# Reading a nanobody interface with an oxidoreductase

The target, an oxidoreductase from Actinomycetes or one domain of it: MTAVDSHAEPKLRWRVARVVHSKPETGSAQTIGLAVPGWGGHLSGQHIDLKLTAEDGYSAQRSYSLSRPADGERIELTVQRIDDGEVSPYLTGLVAGDEIELRGPIGGWFAWRPDEDVRVLLVGGGSGIVPLMAMLRQRVVVGSADFRLVYSVRSPDDVYYAQELERLERECDWLQIALVYTRVAAPQTIRPAGRVRPADLAPKEWVPADGGHVYVCGPTGFVESVTATLIEQGHQPSAIRTERFGPSNERRNDKS

The starting binder, a 121-residue nanobody: EVQLVESGGGLVQPGGSLRLSCAASGFTFGNYLMGWFRQAPGQEREFVAAIDAATGGTDYSDSAEGRFTISRDNAKNTVYLQMNSLKPEDTGVYFCARRSFTYGGGDWDVWGQGTQVTVSS

Predicted starting complex, target first:
Amino acid sequence: MTAVDSHAEPKLRWRVARVVHSKPETGSAQTIGLAVPGWGGHLSGQHIDLKLTAEDGYSAQRSYSLSRPADGERIELTVQRIDDGEVSPYLTGLVAGDEIELRGPIGGWFAWRPDEDVRVLLVGGGSGIVPLMAMLRQRVVVGSADFRLVYSVRSPDDVYYAQELERLERECDWLQIALVYTRVAAPQTIRPAGRVRPADLAPKEWVPADGGHVYVCGPTGFVESVTATLIEQGHQPSAIRTERFGPSNERRNDKS
Amino acid sequence: EVQLVESGGGLVQPGGSLRLSCAASGFTFGNYLMGWFRQAPGQEREFVAAIDAATGGTDYSDSAEGRFTISRDNAKNTVYLQMNSLKPEDTGVYFCARRSFTYGGGDWDVWGQGTQVTVSS
């Protein structure tokens, strides 16, 4: 055996995926289904890298969370259009039959494993709902944990997966959902518009002593504020998993 | 404070080996792709290798494939680059870098100061 054979295989190889559908999620976001020949599965909470190459040869790479468990060789993303972005305008314009390059799955810290928890708390801000939706969708088919989702968005028009979330809450006794509108409350909502509050995160019946994981995903400030509040409420730091999006790129208009 | 500190550079003869280390502080590795880049005098910084902390997945440049091995010790928050069969063309400053997951992002956002590798007889 030689030193060359010790590399085993590059797990992050670029491969070609084909768009199988693209549909509006909100006025500014698209949910995109991809067929990935040879896809071996992923954990809910993982992400991929995408690479787009322009006609002049310039290429850009961006990371996107997977929005659902794998369905054979099919995966799904939800992409928020950012008008001055290099990649999201291209992605939101893709149609069935188009091809893109991707690699993954990537990550494992921010991943839910169905047999480990009695309770799971999900806290999402804006586009941060995407990996959390993968966890919810997986729980529909496997596992026995109780889930609570706290989903912070600016207004009702910005809610991803709105019809599915409403249906799941109605149909699934194991799921509680708290929608938190930060700028414009829904009609009929008693809760005034505002940021996530301590009472939103930990109703009395959610006891930290039983163990379980908390998954927090959203803009950097959201993740930091929510994490601090969870620790004050008695959650162990080791039980809190975080994933953020923020100022490492186009900070000014990152309102997902 | 987030920092990356490289070590292990030095002078080595062609055909020799070096092991570079990158000690990380101020963050947890689980959310990051970690990488090595290099820069020869008068040239642009170029990608050498990357590793995903969670999955162990690796990526190598063409020039590194088969000769270099990237690895990681999560308990020590340290990334390594084992460089074998070194050539004069491998001479340069080697930088450790972190790439955060950012939804819609993908830039290498933290860099070390670099460690000099010189391959010369």
């Amino acid at each position: 055996m030689t030193a060359v054979d010790s590399h085993a295989e590059p797990k992050l190889r670029w491969r070609v995926a084909r768009v199988v559908h693209s549909k509006p999620e909100t006025g500014s976001a698209q949910t995109i289904g991809l067929a990935v020949p040879g896809w071996g599965g992923h954990l809910s909470g993982q992400h991929i890298d995408l690479k787009l190459t322009a006609e002049d040869g310039y290429s850009a790479q961006r990371s996107y969370s997977l929005s659902r468990p794998a369905d054979g060789e099919r995966i799904e993303l939800t992409v928020q259009r950012i008008d001055d972005g290099e990649v999201s305008p291209y992605l939101t314009g893709l149609v069935a039959g188009d091809e893109i390059e991707l690699r993954g799955p990537i990550g494992g810290w921010f991943a839910w494993r169905p047999d480990e928890d009695v309770r799971v708390l999900l806290v999402g801000g804006g586009s941060g709902i995407v990996p959390l939706m993968a966890m919810l969708r997986q729980r529909v088919v496997v596992g026995s944990a109780d889930f609570r989702l706290v989903y912070s968005v600016r207004s009702p028009d910005d809610v991803y997966y709105a019809q599915e979330l409403e249906r799941l809450e109605r149909e699934c006794d194991w799921l509680q959902i708290a929608l938190v509108y930060t700028r414009v409350a829904a009609p009929q909502t008693i809760r005034p518009a505002g940021r996530v509050r301590p009472a939103d995160l930990a109703p009395k019946e959610w006891v930290p002593a039983d163990g379980g994981h908390v998954y927090v995903c959203g803009p950097t400030g959201f993740v930091e504020s929510v994490t601090a509040t969870l620790i004050e409420q008695g959650h162990q730091p080791s039980a809190i998993r975080t994933e953020r999006f923020g100022p490492s790129n186009e900070r000014r208009n990152d309102k997902s | 404070e987030v920092q990356l500190v490289e070590s292990g550079g030095g002078l080595v003869q062609p055909g020799g080996s070096l092991r570079l280390s990158c000690a990380a502080s101020g963050f947890t590795f689980g959310n990051y792709l970690m990488g090595w880049f290099r820069q020869a005098p008068g040239q642009e910084r170029e990608f050498v290798a990357a590793i995903d902390a969670a999955t162990g997945g690796t990526d190598y440049s063409d020039s590194a494939e088969g000769r270099f091995t990237i690895s990681r010790d999560n308990a020590k928050n340290t990334v390594y680059l084992q460089m074998n069969s070194l050539k004069p063309e491998d001479t340069g400053v080697y930088f450790c870098a972190r790439r955060s997951f950012t939804y819609g992002g993908g830039d290498w956002d933290v860099w070390g100061q670099g460690t000099q590798v010189t391959v010369s007889s």

The site on the target includes strand residues H47, D49, R62 to S65, T78, R103 and T242 to F245, along with loop segments such as P10 to L12 and P105 to F110. Numbering runs sequentially along each chain and follows no antibody scheme.

Every structure and binding outcome here comes from computation, not experiment. Each mutant is made from the template, the best binder so far, and compared with it. All mutations are in the binder.

## The CDR3 and CDR2 contacts

Q: The first mutant has G to F at position 104 and G to Y at position 105. Both glycines form backbone hydrogen bonds with target S63, and G104 also bonds to target R62. Is predicted binding increased, decreased or unchanged?

A: Decreased, so the starting design remains the template. The mutant has no reliable modelled position. Bulky side chains may hinder the close backbone approach that glycine allows, though either mutation could be responsible.

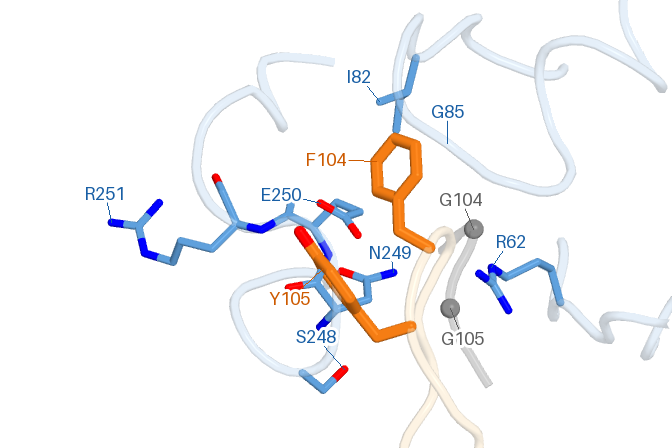
G to F at position 104 and G to Y at position 105, overlaid on the template's pose near target R62 and E250, with old side chains gray, new ones orange and target residues blue. Each close-up shows one of several predicted models, with close polar atoms joined by dashes; a bond that most other predictions lack is treated as absent in the text.

Q: Binder D59 forms a salt bridge with target R103, while binder F101 lies against target H47, S63, Y64, S65 and E243. Should D to E at position 59 with F to L at position 101 be avoided?

A: Yes, predicted binding drops sharply, and the new contacts are uncertain. Both mutations look conservative, but glutamate's extra length may misplace the charge, and leucine may lack the ring's broad packing face.

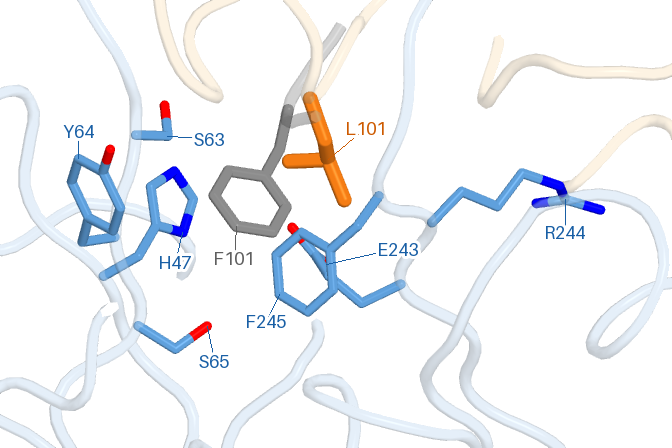
F to L at position 101, among target H47, Y64 and E243.

Q: Binder D52 rests on target I106 and hydrogen-bonds to the G107 backbone, while binder T58 grazes target E9 to L12. What is the expected outcome of D to F at position 52 with T to L at position 58?

A: Probably greatly diminished binding. No dependable arrangement emerges. Phenylalanine cannot supply the aspartate's hydrogen bond, a plausible cause, although the leucine may contribute.

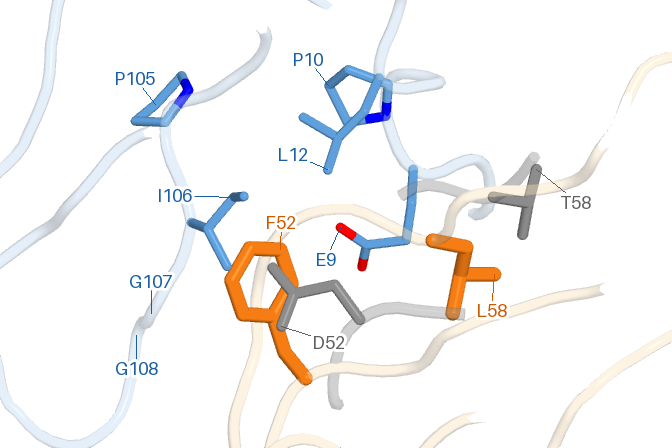
D to F at position 52 and T to L at position 58, near target P10, L12, I106 and G107.

## Around target H47, D49 and S63

Q: Binder R99 forms a salt bridge with target D49, close to the like-charged target R103. Binder D109 has no stable partner on the target. Does R to D at position 99 with D to K at position 109 weaken or strengthen the predicted grip?

A: It weakens the predicted grip greatly, leaving the binder's placement unresolved. An aspartate at 99 would face the acidic target D49, plausibly turning attraction into repulsion. The lysine's share is unknown.

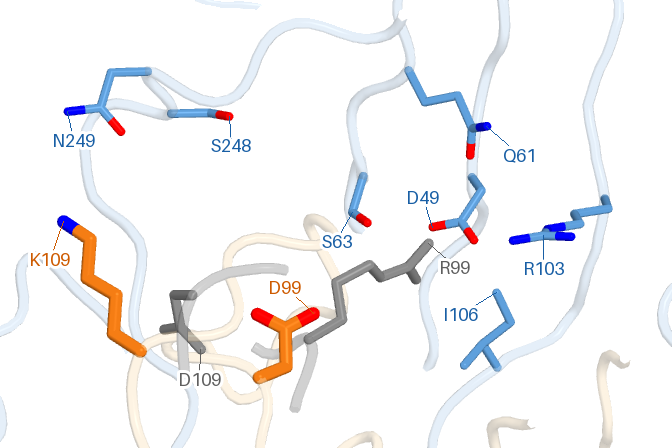
R to D at position 99 and D to K at position 109, with target D49, R103 and S248.

Q: Take R to Y at position 99 with F to S at position 101, replacing the salt bridge to target D49 and the ring against target H47 and Y64. How would you classify the effect on predicted binding?

A: Strongly decreased. The modelled complex is too uncertain to read. Tyrosine has no positive charge and serine has little packing surface, so two supports may disappear together.

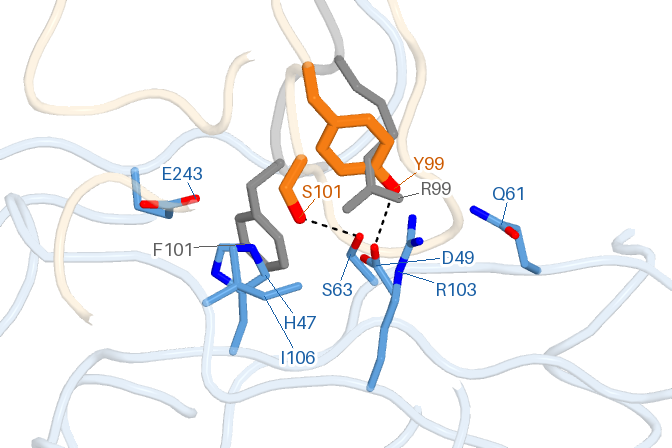
R to Y at position 99 and F to S at position 101, near target H47, D49 and R103.

Q: Binder A54 sits against target G107 and G108, and binder F101 covers target H47 and S63 to S65. Should a designer avoid A to I at position 54 with F to P at position 101?

A: Yes, computed binding falls a long way, with no trustworthy contacts to inspect. Isoleucine may crowd the target's glycine loop, while proline removes the ring and may bend CDR3.

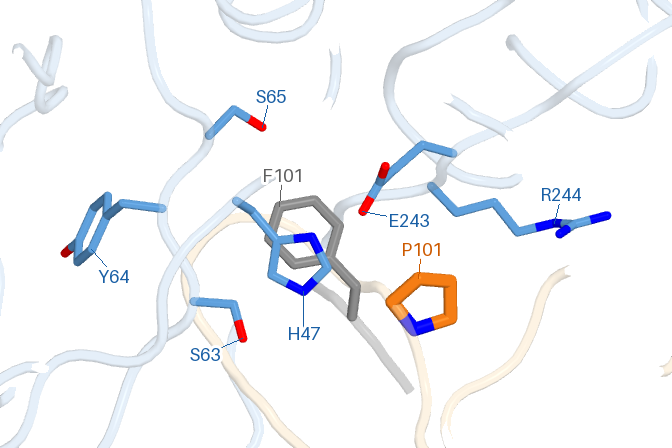
F to P at position 101, beside target H47, S63 and Y64.

Q: Binder T55 brushes target Q46, P105 and G107, and binder G105 pairs backbone to backbone with target S63. What outcome is expected from T to V at position 55 with G to Q at position 105?

A: Probably much poorer binding. Where the mutant sits is unclear. Both replacements of G105 accompany losses, suggesting that this turn needs glycine's flexibility, but neither is tested alone.

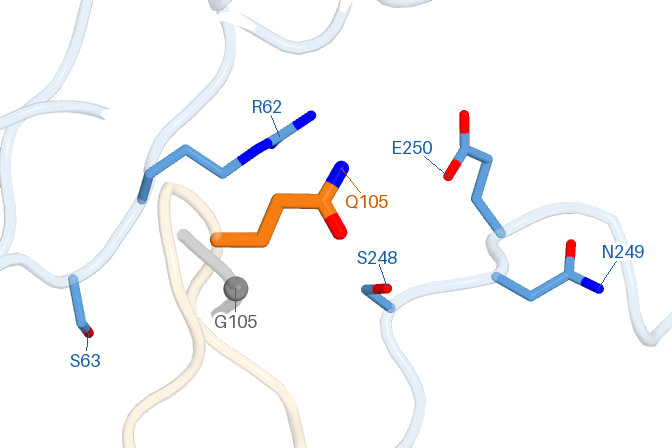
G to Q at position 105, near target R62, S63 and E250.

Q: Could you advise whether T to G at position 55 with F to I at position 101 weakens or strengthens the modelled grip? The threonine skims target P105 and G107, and the phenylalanine presses on target H47 and Y64.

A: It weakens the modelled grip severely, and no clear docking geometry results. Hydrophobicity alone may not substitute for a flat ring. That fits leucine, serine, proline and isoleucine at 101, although each comes with a second mutation.

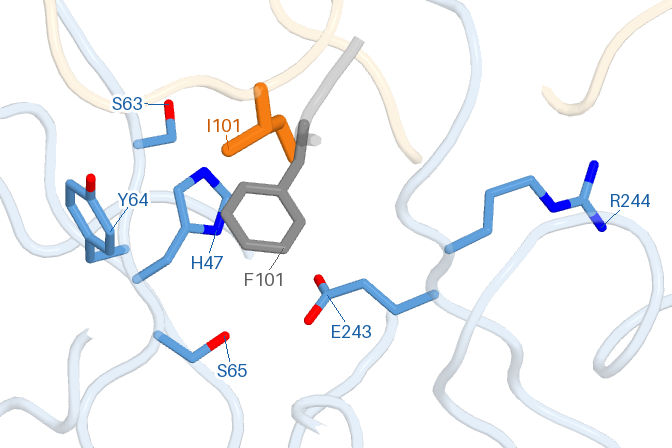
F to I at position 101, overlaid on the template's pose among target H47, Y64 and E243.

## The target's P10 to L12 loop

Q: Binder L33, in CDR1, makes only glancing contact with target L12 and R103. Does L to Q at position 33 leave predicted binding increased, decreased or unchanged?

A: Greatly decreased, and here a single mutation is responsible. The mutant cannot be placed with confidence, and the light original contacts do not explain so large a loss. Leucine may provide a nonpolar surface that supports the neighboring binder loops.

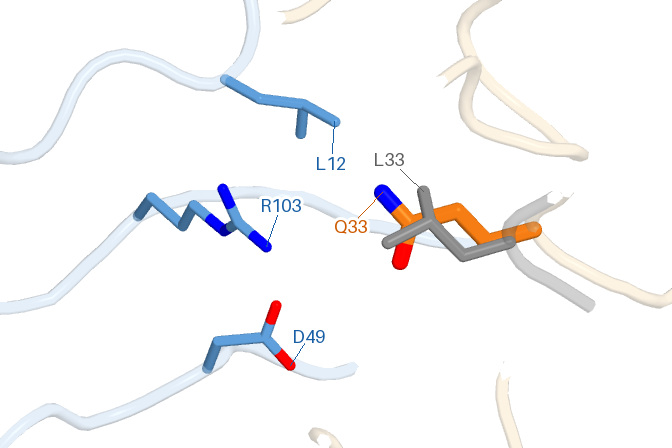
L to Q at position 33, overlaid on the template's pose near target L12, D49 and R103.

Q: Binder G57, in CDR2, only just reaches target L12. Should G to A at position 57 be avoided?

A: No, it boosts predicted binding, and this mutant becomes the template. A57 nestles against target P10 and L12, while binder T102 loses its packing on target F245. The added methyl group probably fills a small nonpolar gap and may also stiffen CDR2.

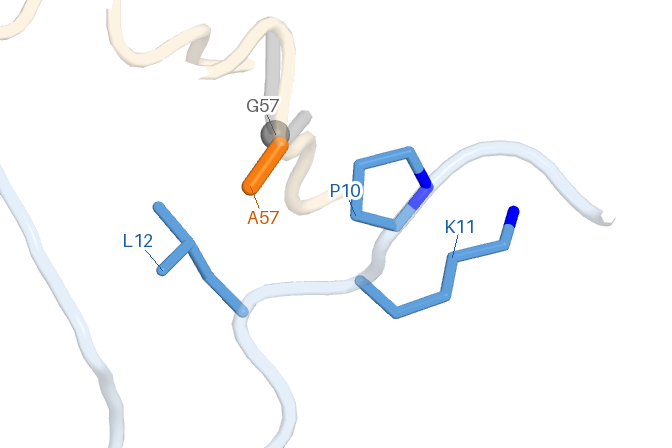
G to A at position 57, beside target P10, K11 and L12.

## Polar contacts across the site

Q: Binder N31 leans on target W109. Binder Y103 lies against target Y64, Q80, S127 and F245 and hydrogen-bonds to the T78 and Q80 backbones. What is the expected outcome of N to V at position 31 with Y to F at position 103?

A: Probably far weaker binding, so the template stays. The new interface is poorly defined. Phenylalanine lacks the hydroxyl that bonds to the target backbone, which may matter, but valine beside target W109 could also be the cause.

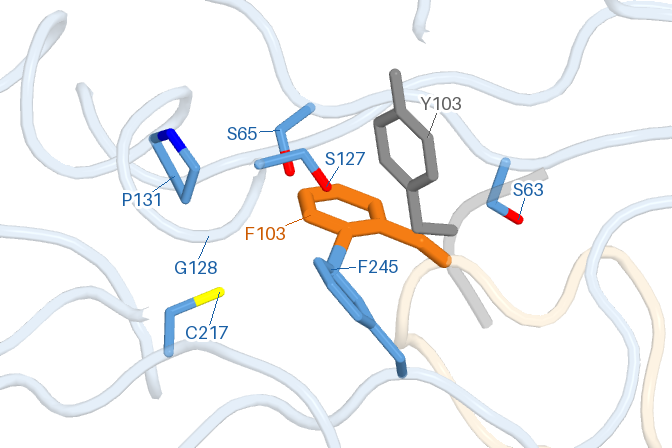
Y to F at position 103, near target S65, S127 and F245.

Q: Binder D52 still contacts target I106 and bonds to the G107 backbone. Would D to Y at position 52, on its own, weaken or strengthen the predicted grip?

A: It weakens the predicted grip drastically, with no convincing bound arrangement. Together with the earlier phenylalanine, this suggests that an aromatic ring is too large where a short polar side chain meets the target backbone.

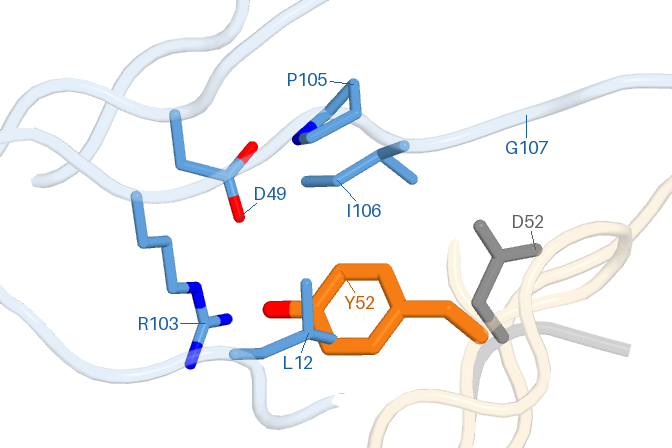
D to Y at position 52, overlaid on the template's pose near target P105, I106 and G107.

Q: Binder S100 makes no lasting target contact, and binder G106 lightly touches target S63. How would you classify the effect of S to N at position 100 with G to S at position 106 on predicted binding?

A: Increased, and both mutations join A57 in the template. S106 hydrogen-bonds to target S63, and the binder's G105 backbone gains a bond to that same residue. N100 finds no steady partner. The new bonds are a plausible explanation, though N100 could help by shaping the loop.

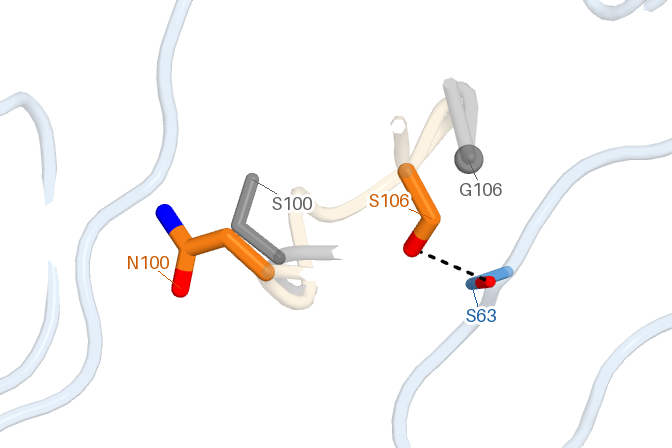
S to N at position 100 and G to S at position 106, with target S63.

Q: Binder A53 has no consistent target contact. Binder Y103 now sits against target Y64, S127 and F245 and bonds to the T78 and Q80 backbones. Should A to S at position 53 with Y to E at position 103 be avoided?

A: No, predicted binding improves, and both mutations enter the template. E103 still lies against target Y64 and F245 but now hydrogen-bonds to the side chain and backbone of target S65. S53 gains no steady contact. Position 103 may need a hydrogen-bonding tip, which tyrosine and glutamate have and phenylalanine lacks, although an indirect effect of S53 remains possible.

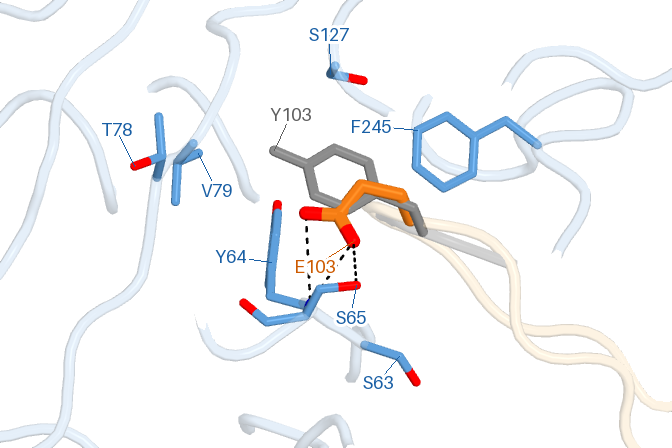
Y to E at position 103, among target Y64, S65 and F245.

Q: Binder G30 grazes target G108 and W109, and binder R99 keeps its salt bridge with target D49. Does G to K at position 30 with R to D at position 99 tighten or loosen the computed grip?

A: It loosens the computed grip greatly, so neither mutation is kept. The mutant's contacts cannot be assigned reliably. Every mutant lacking R99 fares much worse, suggesting that attraction to target D49 outweighs repulsion from target R103, but each also carries another mutation.

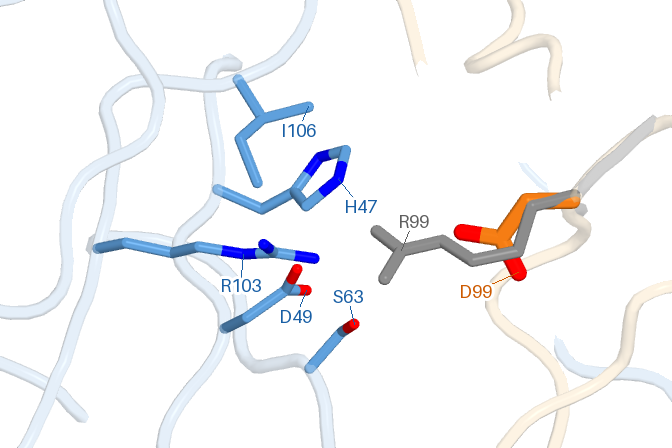
R to D at position 99, overlaid on the template's pose near target D49 and R103.

## The whole interface

The best design overall: EVQLVESGGGLVQPGGSLRLSCAASGFTFGNYLMGWFRQAPGQEREFVAAIDSATGATDYSDSAEGRFTISRDNAKNTVYLQMNSLKPEDTGVYFCARRNFTEGGSDWDVWGQGTQVTVSS

It carries A to S at position 53, G to A at position 57, S to N at position 100, Y to E at position 103 and G to S at position 106. Its predicted binding is far better than that of the starting design, and its interface is modelled with moderate confidence.

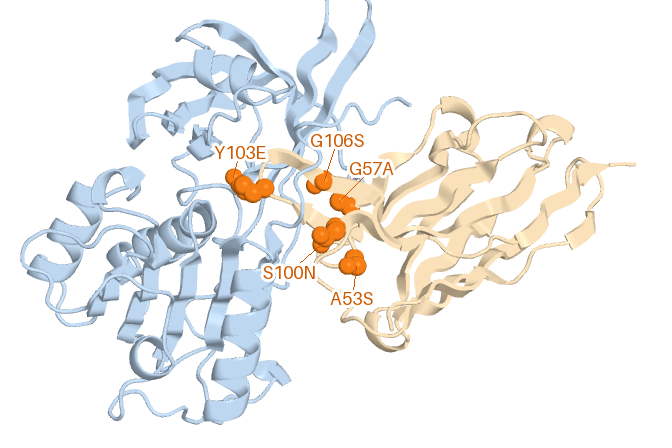
The whole final complex, with the target pale blue, the binder pale orange and side chains that differ from the start as orange spheres.

Along the target's strands, the predictions favor a CDR3 with a positive charge at 99 facing target D49, an aromatic ring at 101 against target H47 and Y64, and a side chain at 103 that both packs and hydrogen-bonds. They also favor glycines at 104 and 105 and a small polar residue at 106 beside target S63. These preferences are inferred from paired mutations.

Against the target's loops, single mutations give firmer support for leucine at binder position 33, a short hydrogen-bonding aspartate at 52 and alanine at 57. In the final model, binder L33 lies against target L12 and I106, and the binder's T58 backbone bonds with target P10 and L12. Binder T28 and N31 meet target W109, binder A54 fits against target G107 and G108, and binder D59 pairs with target R103.

The predictions disfavor aromatic bulk at binder position 52, glutamine at 33, loss of the charge at 99 or the ring at 101, and large side chains at 104 and 105.